# Designing a minibinder against a thioesterase strand edge

The edge of a β-sheet poses a particular chemical problem. Its backbone offers hydrogen bonds to any strand that lines up beside it, but the partner's side chains must also suit a mixture of greasy and charged neighbours. Here that edge, together with nearby helices and loops, belongs to 4-hydroxybenzoyl-CoA thioesterase from a Poribacteria bacterium. Every structure and outcome described here is computed rather than measured.

Target sequence: MVATCRPESVRPFVTSFVVRTYELDGFRHVNNAVFVQYLEAARGDFVRAIGLGYAKFHDWAACPVVVRVEVDYVSPVAADEELTVELRVSSWRRTQVEFVYEVRRADGATIARAMTRHAFVDPHGAPVRVPDPFRRAVETWATSAE

Starting binder, 75 residues: EAKQALKTLPLTDPDGNRVDVPIAATLDPDGRLRILIDIEQTRPGALRIHVNPRFDPDTKELSAEGTVTPASELQ

In silico complex, binder last:
Amino acid sequence: MVATCRPESVRPFVTSFVVRTYELDGFRHVNNAVFVQYLEAARGDFVRAIGLGYAKFHDWAACPVVVRVEVDYVSPVAADEELTVELRVSSWRRTQVEFVYEVRRADGATIARAMTRHAFVDPHGAPVRVPDPFRRAVETWATSAE
Amino acid sequence: EAKQALKTLPLTDPDGNRVDVPIAATLDPDGRLRILIDIEQTRPGALRIHVNPRFDPDTKELSAEGTVTPASELQ
Repeated sequence: MVATCRPESVRPFVTSFVVRTYELDGFRHVNNAVFVQYLEAARGDFVRAIGLGYAKFHDWAACPVVVRVEVDYVSPVAADEELTVELRVSSWRRTQVEFVYEVRRADGATIARAMTRHAFVDPHGAPVRVPDPFRRAVETWATSAE
Repeated sequence: EAKQALKTLPLTDPDGNRVDVPIAATLDPDGRLRILIDIEQTRPGALRIHVNPRFDPDTKELSAEGTVTPASELQ
């Protein structure tokens, strides 16, 4: 009997960053602001990887803006370490999307976990529906290994 | 037991309206730090809000800086 394992899971997006010395807060403190910036960079990398860019959101008159950030800092990080950021969409709402993140060092240890929530707004700041082409691009990415 | 610090960061949008950004830091007994930044936008124009929180685990002080720019402005 041959067991076939074909996971039907959402494919996360993974990108990497190297911690630079100026991103550390001296020798006694973790610079926790830097991780918020890594989340933004990872989202930017993801949006580009799925074939989109800020011009598309502008064309749709539906730009995502951050409305909530949560970061759980688990362990410290040193300069010159390579970190990976794994992200995926965890929730779709009519006008909002949520991402979840896992930040790891090269040995697989968790550095931080995070969530961001984004509202889509028009040029006047009013909430608008999540654009269908955005959701389709994300879902195509998430299922592309099928 | 977890310890908390709370701060509301007062920012001003391009129209002169106040944008208050609540920030919470929770340090649990294991030394794990959670930062929560809660940003709400209901005003005209798409705004990009950047917040740089800092929490000092020795003094338990939470500080923050931030900027508000139109979403269309990039480097």

The binder's third strand and the following loop pair with target Val67, Val69, Val71 and Tyr73. Its fourth strand lies against the target helix carrying Ala33, Gln37 and Glu40. Each trial alters the template, meaning the best design so far, and is compared with it.

## Trial 1: asparagine 52 to serine

Binder Asn52, in the fourth strand, rests on target Ala33 and hydrogen-bonds to Gln37. With serine, computed binding holds level and the template stays. The shorter side chain only grazes both partners, so that hydrogen bond appears dispensable.

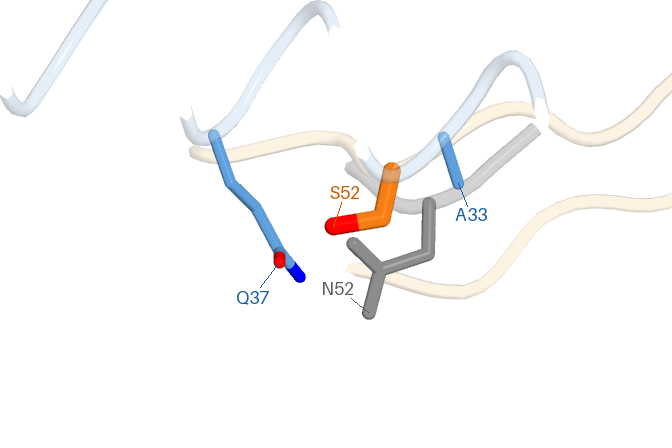
Asparagine 52 to serine beside target Ala33 and Gln37, with the old side chain gray, the new one orange and target residues blue. These views use one predicted model apiece and draw its polar contacts as dashes; the text goes by what most predictions agree on, which may be fewer bonds.

## Trial 2: aspartate 38 to glycine

Binder Asp38 ends the third strand and forms a salt bridge with target Arg68. The glycine variant ranks lower and is dropped. It has no reliable pose to inspect, but glycine removes the charge and loosens the backbone, and either could explain the loss.

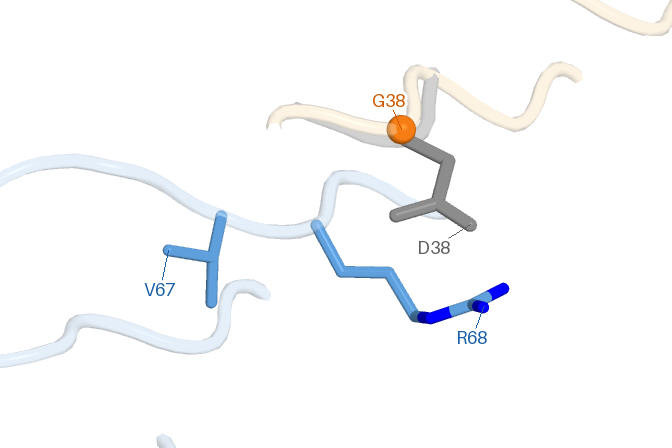
Aspartate 38 to glycine near target Val67 and Arg68.

## Trial 3: leucine 33 to phenylalanine

Binder Leu33, early in the third strand, lies against target Asn32 and Tyr73 and shares a backbone hydrogen bond with the latter. Computed binding goes up sharply, and this design becomes the template.

Phe33 keeps the same partners, and its broad ring probably fits them more fully. Elsewhere, binder Arg32 is no longer near the like charge of target Arg113, which may also help, while binder Pro53 loses its packing on target Ala33.

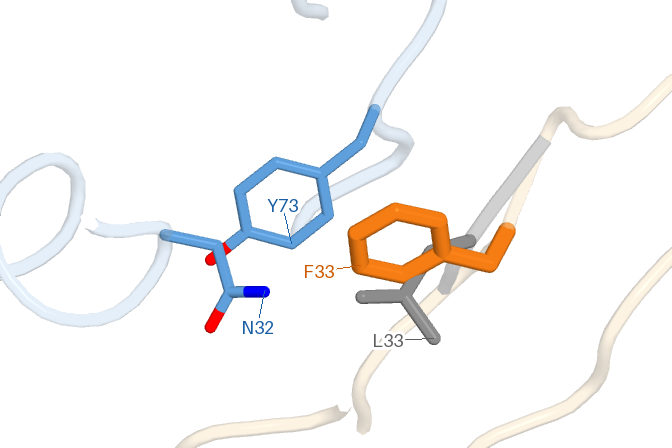
Leucine 33 to phenylalanine beside target Asn32 and Tyr73.

## Trial 4: arginine 32 to valine

Binder Arg32 now leans on target Val74. Valine ranks about the same and is not kept. It touches Val74 too, suggesting that this contact needs no charge. The hydrogen bond from binder His50 to target Glu40 disappears without evident cost.

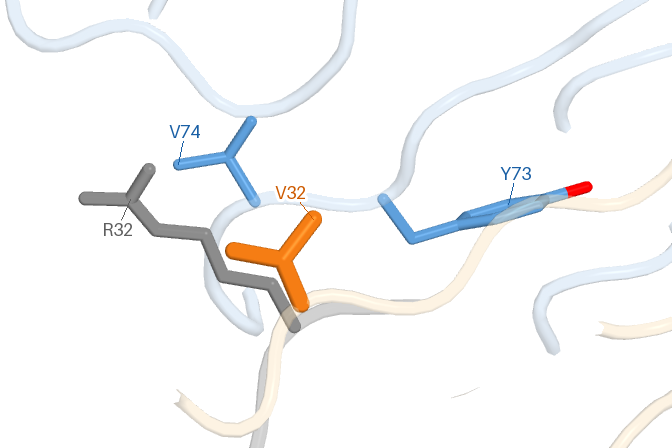
Arginine 32 to valine near target Tyr73 and Val74.

## Trial 5: isoleucine 37 to tyrosine

Binder Ile37, in the third strand, meets target Val69 through both backbone hydrogen bonding and side-chain packing. Computed binding goes down steeply, and the change is discarded. The binder cannot be placed with confidence, plausibly because a long ring with a polar tip does not fit between the paired strands and their neighbours.

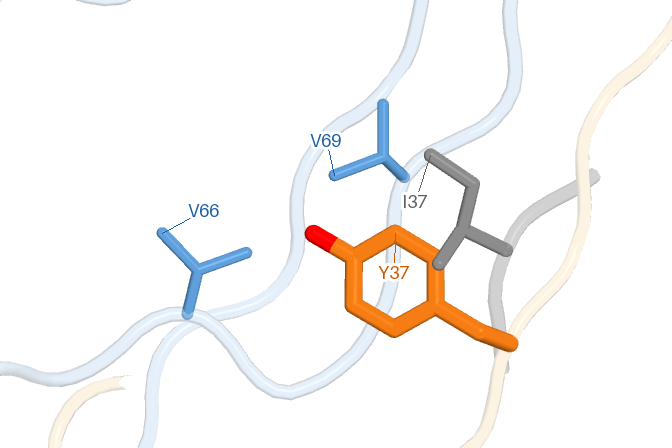
Isoleucine 37 to tyrosine near target Val66 and Val69.

## Trial 6: leucine 36 to valine

Binder Leu36 points from the other face of that strand, touching target Arg68 and Glu70. The valine design ranks higher and takes over as the template.

Binder Val36 touches only Glu70. Binder Arg34 gains a salt bridge to target Glu70, though it also nears the positive Arg68, and binder Pro53 gains a backbone hydrogen bond with target Ala33. Valine favors strand geometry, and its smaller size may leave room for the new charge pair.

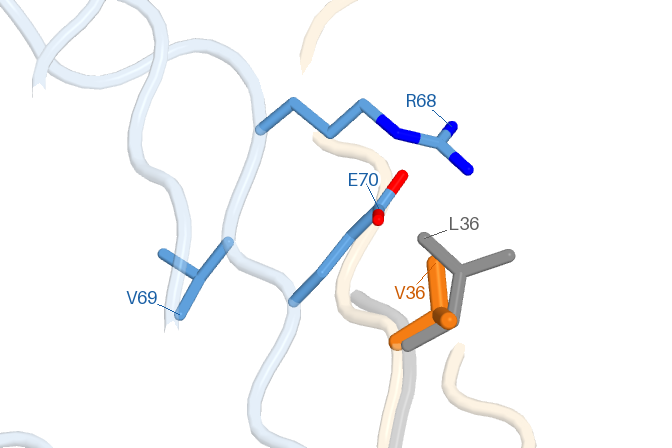
Leucine 36 to valine beside target Arg68, Val69 and Glu70.

## Trial 7: glutamate 73 to alanine

Binder Glu73, in the loop at the chain's end, has no lasting contact with the target. Computed binding is essentially unchanged, so the template keeps glutamate. Alanine finds no steady partner either.

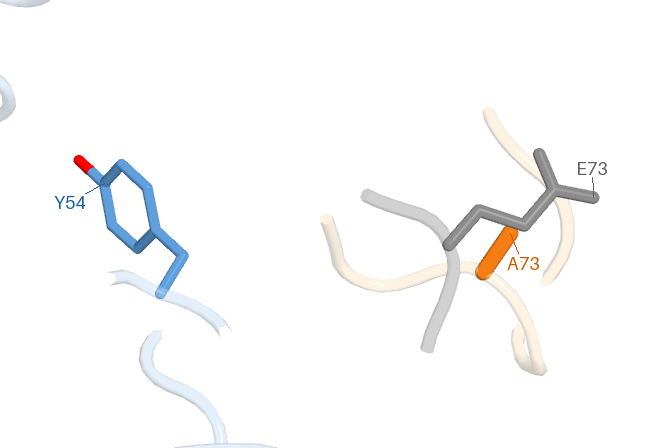
Glutamate 73 to alanine near target Tyr54.

## Trial 8: valine 36 to tyrosine and arginine 48 to tryptophan

Binder Val36 sits on target Glu70, while binder Arg48, in the fourth strand, hydrogen-bonds to the backbone of target Pro64. The pair ranks far lower and is set aside. No dependable pose emerges. Either large ring could crowd the interface, and this trial cannot separate their effects.

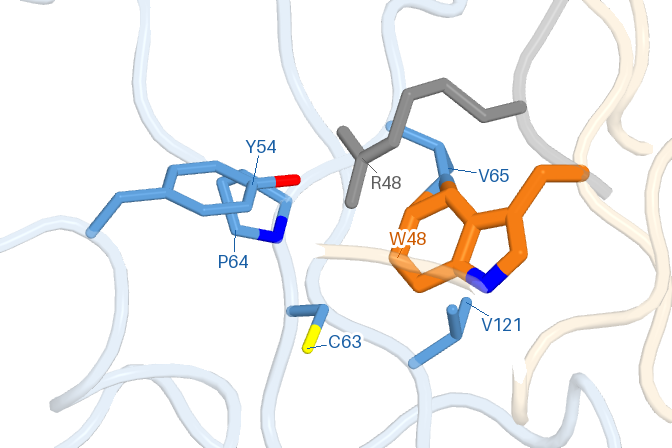
Arginine 48 to tryptophan near target Tyr54, Cys63, Pro64, Val65 and Val121.

## Trial 9: proline 53 to leucine

Binder Pro53, in the fourth strand, packs against target Val36 and accepts a backbone hydrogen bond from target Ala33. With leucine, computed binding goes down a long way, and proline stays. The pose becomes uncertain. Proline's ring restricts the backbone and may hold its carbonyl toward the helix, which leucine would do less well.

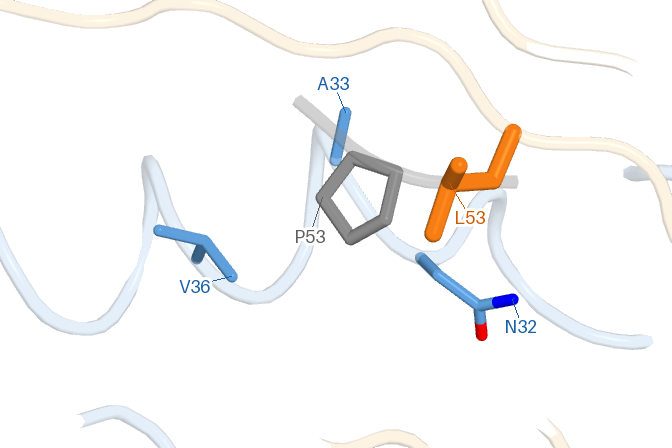
Proline 53 to leucine near target Asn32, Ala33 and Val36.

## Trial 10: valine 51 to leucine

Binder Val51, also in the fourth strand, only brushes target Val36. Leucine ranks lower and is rejected. It makes the same faint contact, while binder Asp38 gains packing on target Arg68 and binder Pro57 leaves target His29. These contacts do not clearly explain the decline.

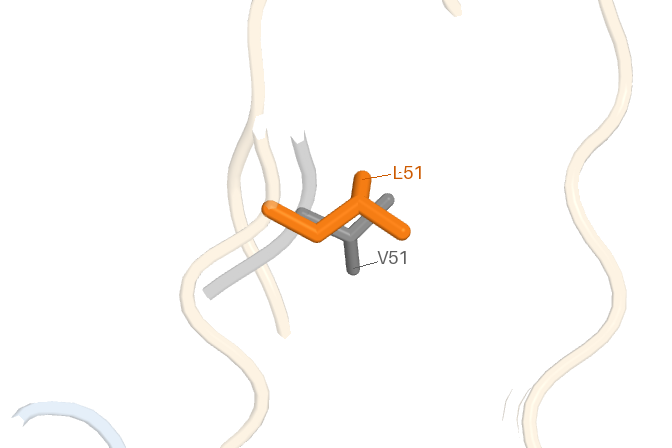
Valine 51 to leucine, with no target residue close enough to be drawn.

## Trial 11: phenylalanine 33 to leucine and isoleucine 37 to valine

Binder Phe33 covers target Asn32 and Tyr73, and binder Ile37 packs on target Val69. Computed binding goes down heavily, leaving the template as it was.

Both positions keep their backbone hydrogen bonds, but Leu33 misses target Asn32 and Val37 no longer packs on target Val69. Binder Arg32 also leaves target Val74, while binder Arg43 reaches target Val65. Trial 3 suggests that losing phenylalanine accounts for at least part of the fall, and the share of Val37 is unknown.

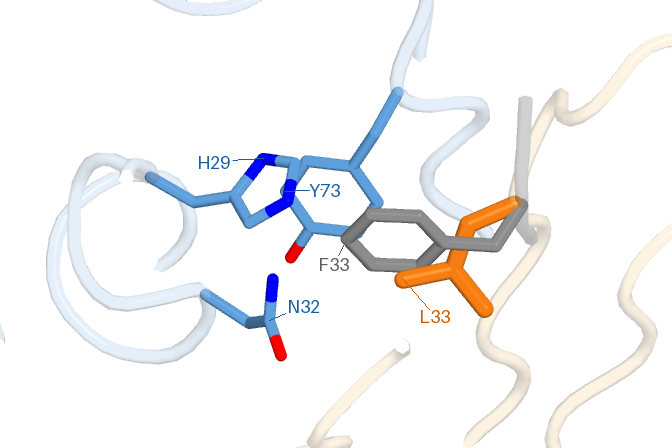
Phenylalanine 33 to leucine near target His29, Asn32 and Tyr73.

## Trial 12: proline 53 to asparagine

A polar residue now replaces binder Pro53, the partner of target Ala33 and Val36. The design ranks much lower and is not retained. Again there is no trustworthy pose. Since greasy and polar replacements fare alike, proline's shape and rigidity are probably what count.

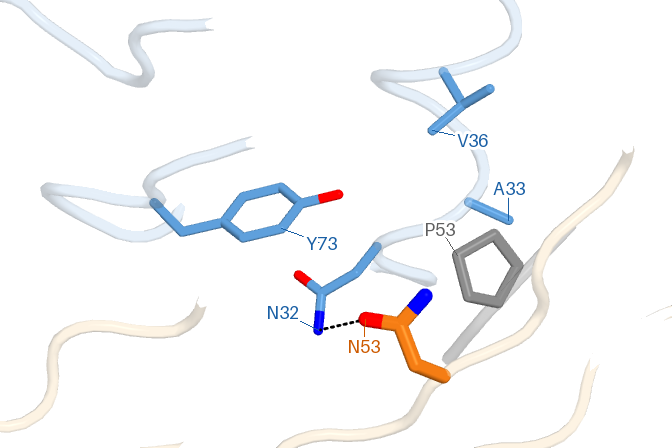
Proline 53 to asparagine near target Asn32, Ala33, Val36 and Tyr73.

## Trial 13: valine 36 to alanine and glutamate 40 to serine

Binder Val36 touches target Glu70. Binder Glu40, in the loop after the third strand, packs and pairs backbones with target Val67, hydrogen-bonds to Gln96 and forms a salt bridge with Arg117. Computed binding goes down markedly, and neither change is kept.

The pose shifts, with Ala36 only skimming target residues 68 to 70 and Ser40 holding no steady contact. The salt bridge from binder Arg34 to target Glu70 is lost, as is the contact of binder Pro57 with target His29. Either change, or their combination, could be responsible.

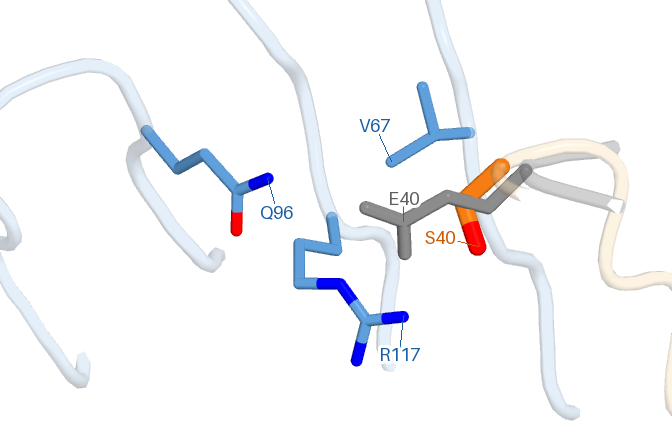
Glutamate 40 to serine near target Val67, Gln96 and Arg117.

## Trial 14: leucine 74 to tyrosine

Binder Leu74, near the chain's end, rests on target Tyr54. Tyrosine ranks level with it, and leucine stays. The ring makes the same contact, so this spot seems to accept either shape. A salt bridge between binder Asp58 and target Arg28 is lost with little apparent effect.

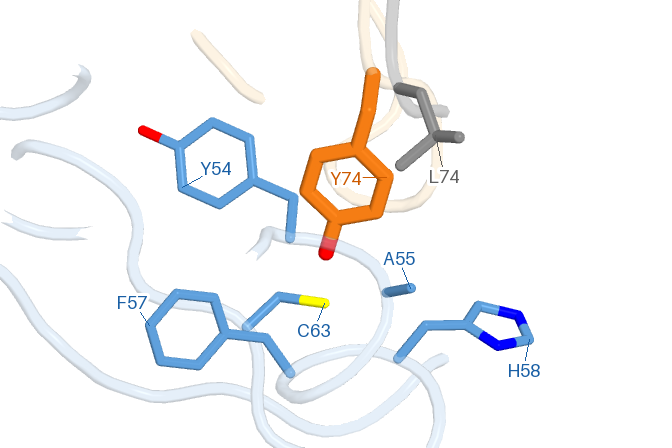
Leucine 74 to tyrosine near target Tyr54, Ala55, Phe57, His58 and Cys63.

## Trial 15: valine 36 to leucine and proline 53 to valine

Binder Val36 contacts target Glu70, and binder Pro53 contacts target Ala33 and Val36. The variant ranks far lower and is discarded. Its placement is unresolved. Leucine reverses the gain of trial 6, and earlier replacements of Pro53 were costly alone, so both changes may contribute.

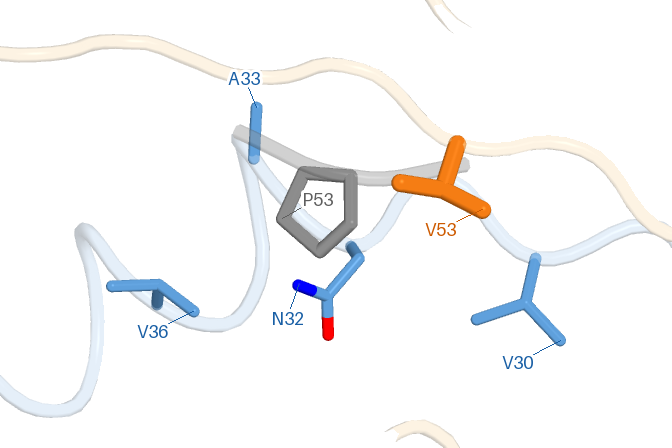
Proline 53 to valine near target Val30, Asn32, Ala33 and Val36.

## Trial 16: isoleucine 35 to alanine and glutamate 73 to glutamine

Binder Ile35, in the third strand, pairs backbones with target Val71 and packs on target Tyr73, while binder Glu73 has no steady partner. Computed binding goes down sharply, and the template stands.

Ala35 keeps the backbone bond but loses the packing, and binder Gln73 just grazes target Tyr54. Among other rearrangements, binder Glu40 leaves target Val67 and binder Arg32 nears target Arg113. Since binder position 73 tolerated alanine, trimming Ile35 is the likelier cause, though it is not tested alone.

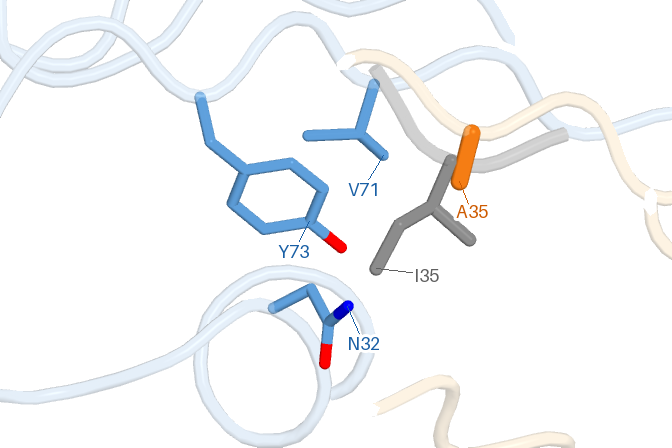
Isoleucine 35 to alanine near target Asn32, Val71 and Tyr73.

## Trial 17: arginine 48 to serine and glutamate 73 to alanine

Binder Arg48 hydrogen-bonds to the backbone of target Pro64, and binder Glu73 remains without a partner. Computed binding goes up, and both changes enter the template.

Ser48 only brushes target Val65, but Ala73 now packs on target Tyr54. Binder Gln75 settles on target Val66 and forms hydrogen bonds with its backbone and with target Arg43, while binder Asp58 loses its salt bridge to target Arg28. Ala73 alone was neutral, so serine seems to matter, alone or with alanine. Removing the long arginine may make room for the binder's tail.

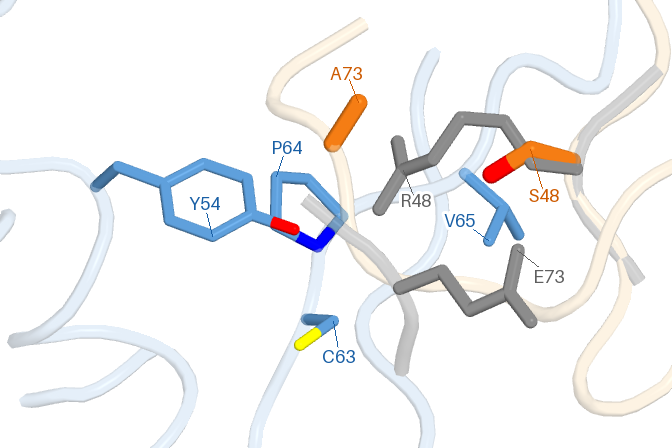
Arginine 48 to serine and glutamate 73 to alanine near target Tyr54, Cys63, Pro64 and Val65.

## Trial 18: glutamate 40 to aspartate

Binder Glu40 engages target Val67, Gln96 and Arg117. Aspartate ranks about the same, so the template keeps glutamate.

The shorter Asp40 holds none of those contacts, and binder Arg54 loses its salt bridge to target Asp25. However, binder Gln41 now packs on target Val67, and binder Gly45 and Ala46 reach target His124 and Pro123, respectively. The loop apparently compensates, so glutamate's contacts alone may not explain trial 13.

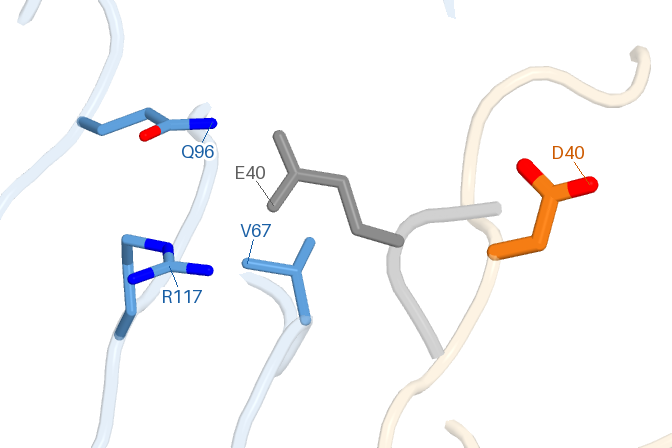
Glutamate 40 to aspartate near target Val67, Gln96 and Arg117.

## The final design

The best design comes from trial 17 and carries Phe33, Val36, Ser48 and Ala73. It ranks far higher than the start, with a confidently predicted interface.

Final sequence: EAKQALKTLPLTDPDGNRVDVPIAATLDPDGRFRIVIDIEQTRPGALSIHVNPRFDPDTKELSAEGTVTPASALQ

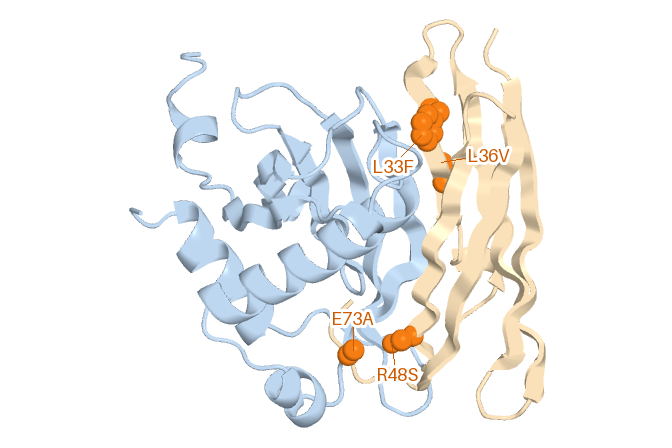
The whole final complex, with the target pale blue, the binder pale orange and side chains that differ from the start as orange spheres.

## What this target wants

The predictions favor a strand paired along target Val67 to Tyr73 and supported by well-fitted hydrophobic side chains. That means phenylalanine at binder position 33 against target Asn32 and Tyr73, and isoleucines at 35 and 37 against target Tyr73 and Val69. On the strand's other face, they favor compact valine at 36, flanked by binder Arg34 pairing with target Glu70 and Asp72, and binder Asp38 pairing with target Arg68.

Against the target helix, they favor binder Pro53, with valine over leucine at 51. Serine at 48 together with alanine at 73 appears to let the tail reach target Arg43, Tyr54 and Val66. Binder positions 32, 40, 52 and 74 each tolerate an alternative.

The predictions argue against replacing Pro53, or placing glycine at 38 or tyrosine at 37. Less certainly, because the changes came in pairs, they discourage trimming 35, 36 or 37 and adding large rings at 36 and 48.